Biochemist: The target is the sulfur carrier protein ThiS from Helicobacter.

Target sequence: MELIINGEIKTFSNNISISNLLKELSIEERVVAISLNLDIVKKELWDQTILKDNDRLELLQFMSGG

Starting minibinder sequence: NPLADLELAEIFVDVAENRVNQLKRLAKSAKTPEKVRLVREAAQNISKVLKKIKAAVPDEPELRKKIEKLLKRLEKILKEFDKRMKKVLQ

In silico complex, binder last:
């Protein structure tokens, strides 16, 4: 499965959640806002939101020290 | 509607400002066609999300002004970026 993350194409296993994506990227504790295909996804929904091939995500983080 | 959650919208806009600052820096240093495309796509995607948030918060003048400011900055970044890339890519 290919995903477009912050404008970069990356490959992952099929049927992973947003939460699993963040764990694989080692950024789970730093990301505070996510858009999926131009819609904001609430944090409460990250565990149950299953990603599809060619989904587009913007993963936004505060600067450290925030 | 998640875009109508004001607290979430404010957090996204605040974090998006950091991303806009980063994109301005990346736009100045992008040297390859691939990096040029990635910067342009990231800027366009953030602009689209900001426009959707602005449409979802009609009664929030301060947040709307902040979004408008960020959208103008992104537009300027893209215009300067496209001018520079015309020389590099062609």
């Amino acid at each position: 499965m290919e995903l477009i993350i912050n404008g970069e194409i990356k490959t992952f296993s099929n049927n992973i959640s947003i939460s699993n994506l963040l764990k694989e990227l080692s950024i789970e504790e730093r990301v505070v806002a996510i858009s999926l295909n131009l819609d904001i996804v609430k944090k409460e929904l990250w565990d149950q939101t299953i990603l599809k091939d060619n989904d587009r995500l913007e993963l936004l983080q505060f600067m450290s020290g925030g | 509607n998640p875009l109508a959650d004001l607290e979430l919208a404010e957090i996204f806009v605040d974090v998006a400002e950091n991303r806009v600052n980063q994109l301005k820096r990346l736009a100045k240093s992008a040297k390859t066609p691939e990096k040029v495309r990635l910067v342009r796509e990231a800027a366009q995607n953030i602009s689209k999300v900001l426009k959707k948030i602005k449409a979802a918060v009609p009664d929030e003048p301060e947040l709307r002004k902040k979004i408008e400011k960020l959208l103008k900055r992104l537009e300027k970044i893209l215009k300067e970026f496209d001018k520079r890339m015309k020389k590099v890519l062609q």

Every structure and binding outcome here is computed, not measured.

In the first round, is binding predicted to be gained or reduced with F12I?

Structural biologist: Reduced. Phe12, on the binder's first helix, rests against the target's Ala33, Ser35, Ile40 and Leu60. With isoleucine, no reliable bound arrangement emerges. A smaller, branched side chain probably cannot span that patch as the flat ring does.

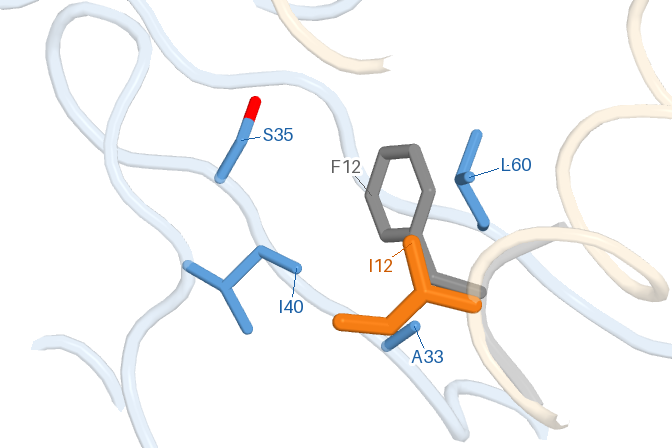
F12I laid onto the parent's pose, with the old side chain gray, the new one orange, and target Ala33, Ser35, Ile40 and Leu60 blue. Throughout, dashed lines are the polar contacts of just the one model drawn; the text follows the consensus of the predictions, so the two can differ.

Biochemist: Predict the consequence of V15M for target engagement.

Structural biologist: Probably no change. Val15, a turn further along that helix, touches target Val32, Leu60, Gln61 and Phe62. The longer, flexible methionine reaches the same residues and finds no new partner, so the parent keeps valine.

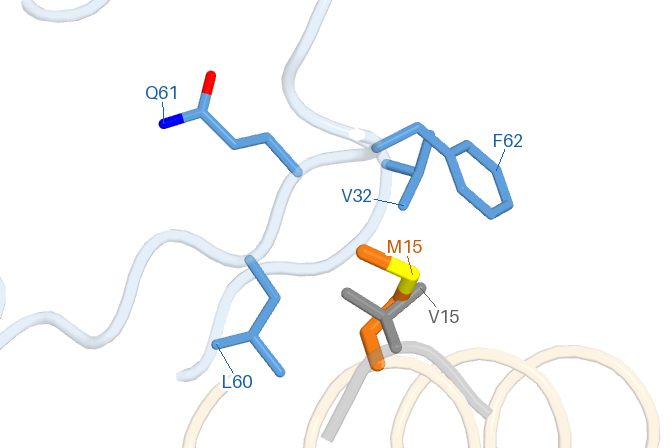
V15M beside target Val32, Leu60, Gln61 and Phe62.

Biochemist: What's the binding outcome of F12L?

Structural biologist: A predicted reduction. The ring's contacts with target Ala33, Ser35, Ile40 and Leu60 give way to an uncertain placement of the binder. Leucine is hydrophobic and suits a helix, which suggests that those qualities cannot replace the ring's size and shape.

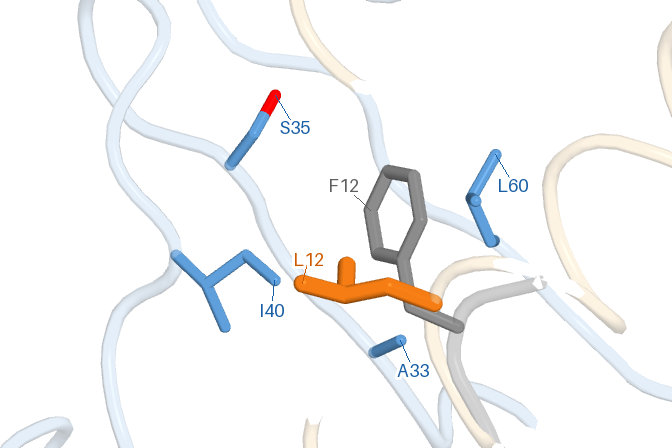
F12L laid onto the parent's pose, with target Ala33, Ser35, Ile40 and Leu60.

Biochemist: Say whether K52E raises binding.

Structural biologist: It doesn't; it lowers predicted binding. Lys52, on the binder's second helix, hydrogen-bonds to the backbone of target Leu38 and forms a salt bridge with Asp39. The variant has no dependable pose. Glutamate cannot donate that hydrogen bond, and its negative charge would likely repel Asp39.

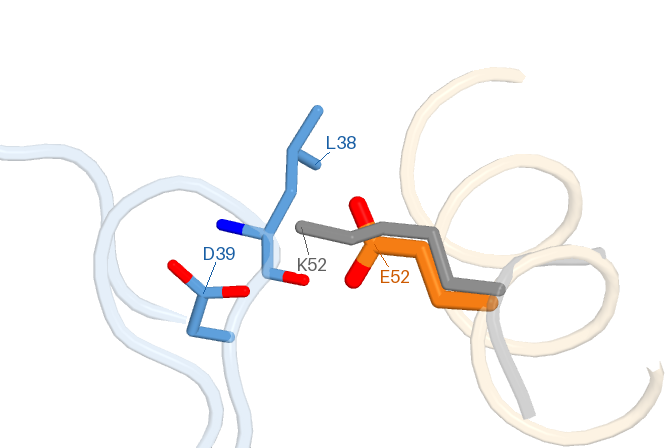
K52E laid onto the parent's pose, with target Leu38 and Asp39.

Biochemist: Is K48R tolerated without loss of affinity?

Structural biologist: Yes, with predicted affinity unchanged. Lys48 on the second helix lies against target Leu38, and arginine does too. Both offer a hydrocarbon stretch ending in a positive charge, so they seem interchangeable here. The starting design remains the parent.

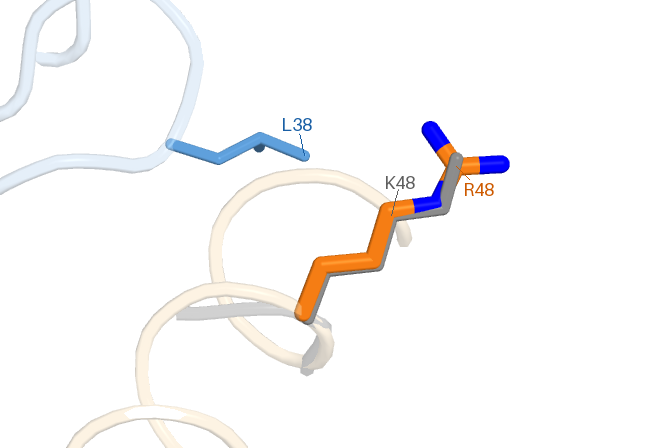
K48R beside target Leu38.

Biochemist: Is binding gained or reduced with V15A?

Structural biologist: Gained, by a large predicted margin. Valine touches target Val32, Leu60, Gln61 and Phe62, whereas alanine keeps only Leu60 and Phe62, so added contact is not the explanation. Alanine favors a helix more than valine does, but so does methionine, which makes no difference. Small size may therefore matter, letting the helix settle against the target. V15A joins the parent.

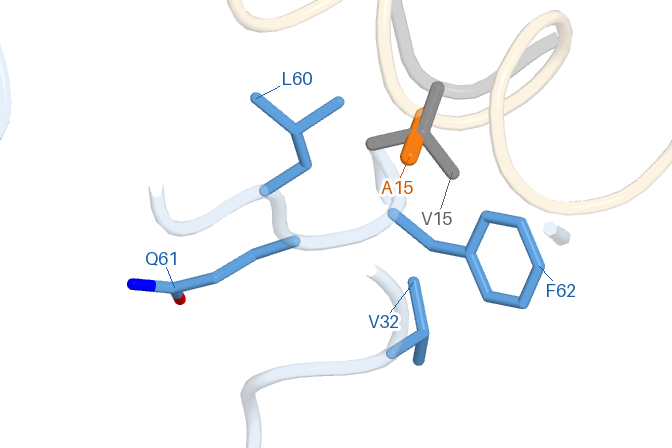
V15A beside target Val32, Leu60, Gln61 and Phe62.

Biochemist: Predict the consequence of F12I now that Ala15 is in place.

Structural biologist: Probably much weaker engagement. The binder's Phe12 still covers target Ala33, Ser35, Ile40 and Leu60 in this parent, and isoleucine again leaves the complex ill defined. Ala15 apparently does not make the ring dispensable.

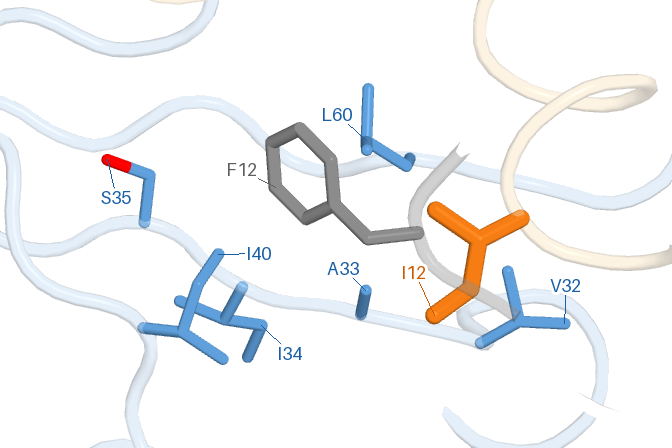
F12I with target Val32, Ala33, Ile34, Ser35, Ile40 and Leu60.

Biochemist: What's the binding outcome of I53F?

Structural biologist: A large predicted reduction. Ile53 on the second helix contacts target Ile40, but phenylalanine meets Leu60 instead. The binder's Leu8 loses target Ile40 and Lys42, while its Phe12 trades Ser35 for Val32. The bulky ring seems to shift the binder and disturb the packing around Ile40.

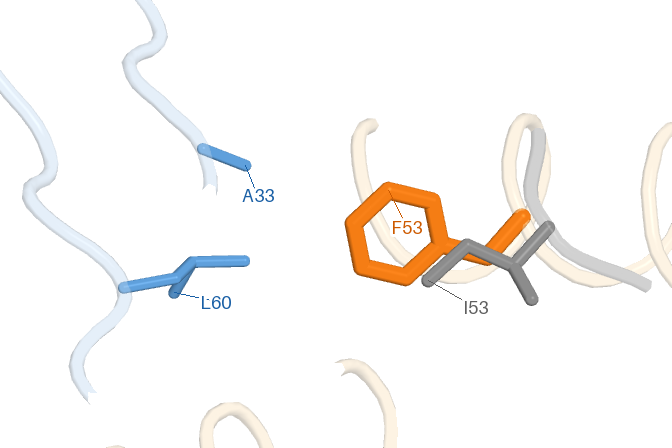
I53F with the parent laid onto the variant's pose, beside target Ala33 and Leu60.

Biochemist: Say whether K52L raises binding.

Structural biologist: It doesn't; modelled binding falls. Leucine only grazes target Leu38, losing lysine's hydrogen bond to that backbone and its salt bridge with Asp39. Together with K52E, this suggests that avoiding a negative charge is not enough and that lysine's amino group contributes.

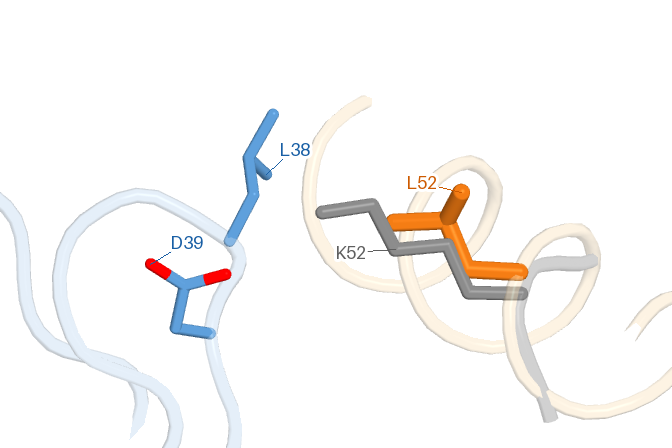
K52L beside target Leu38 and Asp39.

Biochemist: Is F12V tolerated without loss of affinity?

Structural biologist: No, predicted affinity drops. Of the ring's target partners, valine retains only Ile40. The binder's Leu8 also loses target Ile40 and Lys42, and its Ala15 exchanges Phe62 for Gln61. Binder Pro2 now touches target Lys42, and binder Asn18 hydrogen-bonds to the Phe62 backbone, but these additions apparently cannot make up for the lost packing.

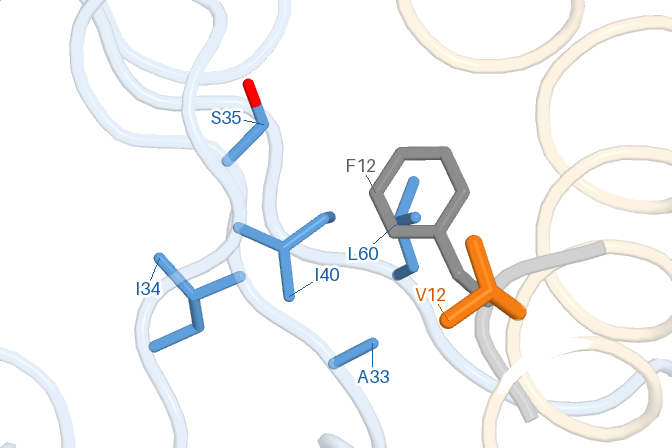
F12V with target Ala33, Ile34, Ser35, Ile40 and Leu60.

Biochemist: Is binding gained or reduced with L3F?

Structural biologist: Gained, in the prediction. Leu3, in the binder's opening loop, has no consistent target contact, while phenylalanine reaches target Asp39 and Ile40. The binder's Lys52 loses its salt bridge to Asp39, but the ring's added packing seems to outweigh that. The parent now carries L3F/V15A.

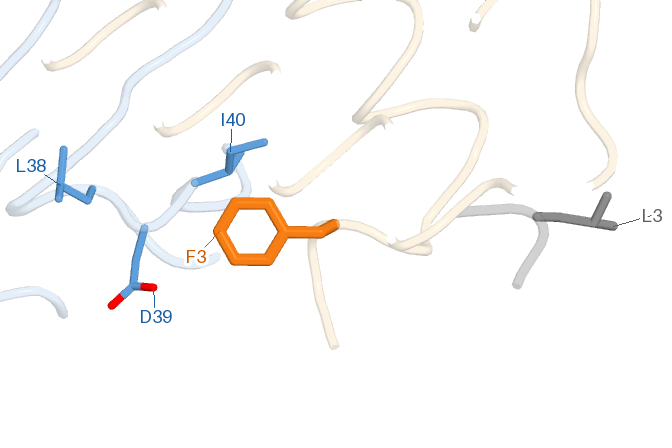
L3F with the previous parent laid onto the variant's pose, beside target Leu38, Asp39 and Ile40.

Biochemist: Predict the consequence of N18E for target engagement.

Structural biologist: Probably no change. Asn18 on the first helix hydrogen-bonds to the backbone of target Gln61 and touches Phe62 and Met63. Glutamate keeps only Met63, so the other contacts appear to add little on balance. The mutation is not carried forward.

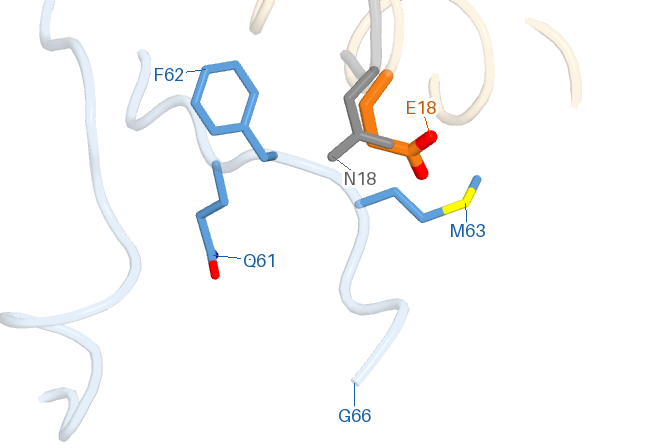
N18E with target Gln61, Phe62, Met63 and Gly66.

Biochemist: What's the binding outcome of F12N?

Structural biologist: A large reduction in computed binding. Without the ring on target Ala33, Ser35, Ile40 and Leu60, the binder cannot be placed with confidence. Asparagine is small and polar, presumably a poor match for this mostly nonpolar surface.

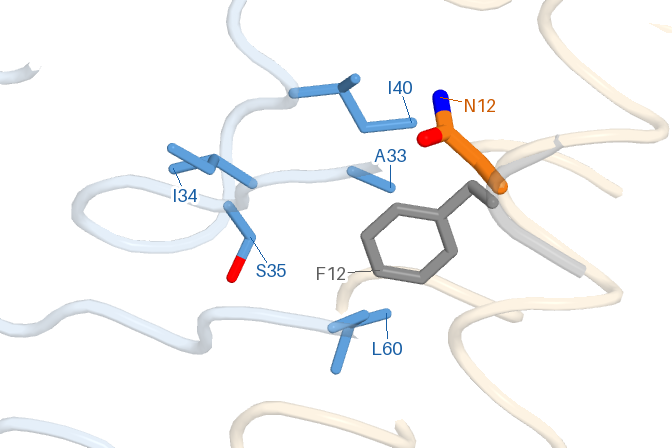
F12N laid onto the parent's pose, with target Ala33, Ile34, Ser35, Ile40 and Leu60.

Biochemist: Say whether L38T, at the binder's own Leu38, raises binding.

Structural biologist: It doesn't; binding is expected to fall. This second-helix leucine lies against target Gly7 and Ile9, whereas threonine meets Gly7 and Glu8. The binder's Arg19 loses its hydrogen bond to the target's Asn6 backbone and its salt bridge with Glu58, and binder Ala15 loses Phe62. Binder Asn45 gains packing and a hydrogen bond with Glu58, and Lys52 regains target Asp39, yet the balance is unfavorable. Leucine's longer hydrophobic reach may help hold this end of the interface in place.

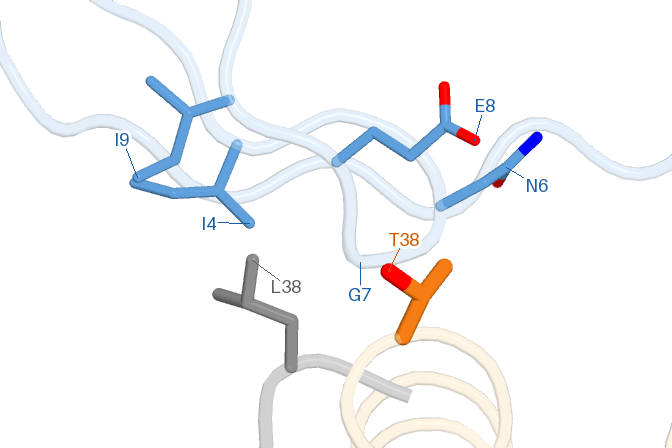
Binder L38T with target Ile4, Asn6, Gly7, Glu8 and Ile9.

Biochemist: Is K79E tolerated without loss of affinity?

Structural biologist: Yes, predicted affinity is about the same. Position 79 is on the binder's third helix, and neither residue makes a lasting target contact, which likely explains why reversing the charge matters so little. The parent keeps lysine.

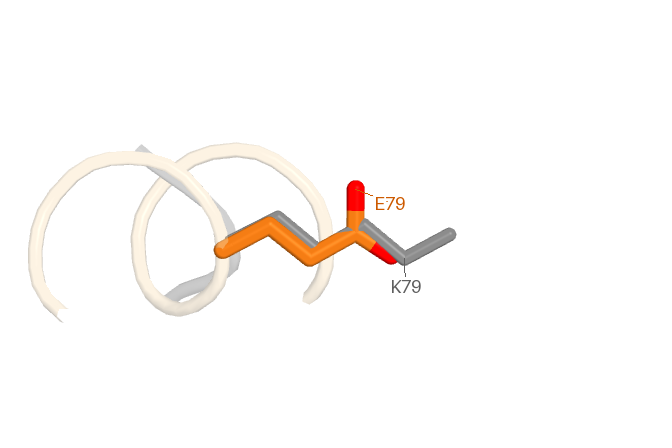
K79E, with no target residue close enough to be drawn.

Biochemist: Is binding gained or reduced with A42S?

Structural biologist: Gained, and the predicted gain is large. Ala42 on the second helix only brushes target Asn6, Gly7 and Glu58, while serine hydrogen-bonds to Glu58. The binder's Asn45 also gains packing and a hydrogen bond there, though its Arg19 loses the salt bridge to that glutamate. A small hydroxyl donor plausibly suits this spot, reaching the carboxylate with little added bulk. A42S is kept.

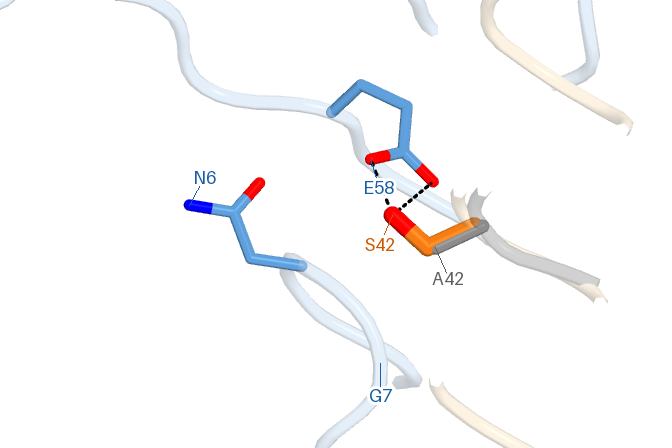
A42S beside target Asn6, Gly7 and Glu58.

Biochemist: Which design ranks best overall?

Structural biologist: L3F/V15A/A42S, which ranks far above the start in predicted binding and has a confidently modelled interface.

Its sequence: NPFADLELAEIFVDAAENRVNQLKRLAKSAKTPEKVRLVRESAQNISKVLKKIKAAVPDEPELRKKIEKLLKRLEKILKEFDKRMKKVLQ

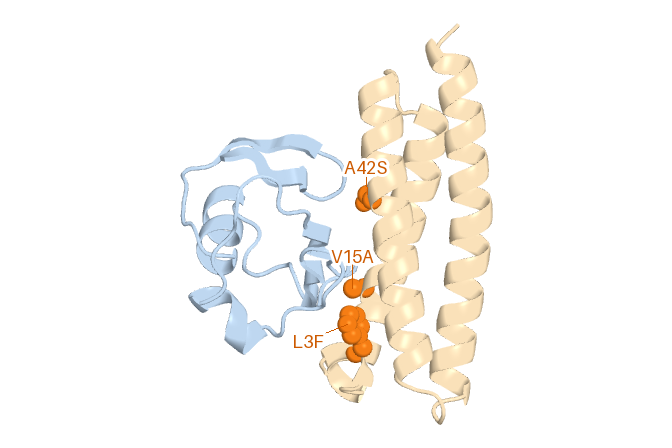
The whole complex, with the target pale blue, the binder pale orange, and the L3F/V15A/A42S side chains as orange spheres.

Biochemist: What does this target want from a binder?

Structural biologist: The predictions favor hydrophobic packing around target Ile40 and Leu60. The binder's Phe12 spans both, and isoleucine, leucine, valine and asparagine all fare worse there. Binder Phe3, Leu8, Val49 and Ile53 also surround Ile40. Size preferences are local: a ring is favored over leucine at position 3 but strongly disfavored at 53, and alanine does much better than valine or methionine at 15.

Around that core, they favor serine at binder position 42 to hydrogen-bond with target Glu58, lysine at 52 to reach the backbone of target Leu38, and leucine at 38 against target Gly7 and Ile9. The mutations tried at binder positions 18, 48 and 79 make little difference. The changes to avoid are losing the ring at 12, adding bulk at 15 or 53, shortening Leu38 to threonine, and making 52 acidic or nonpolar.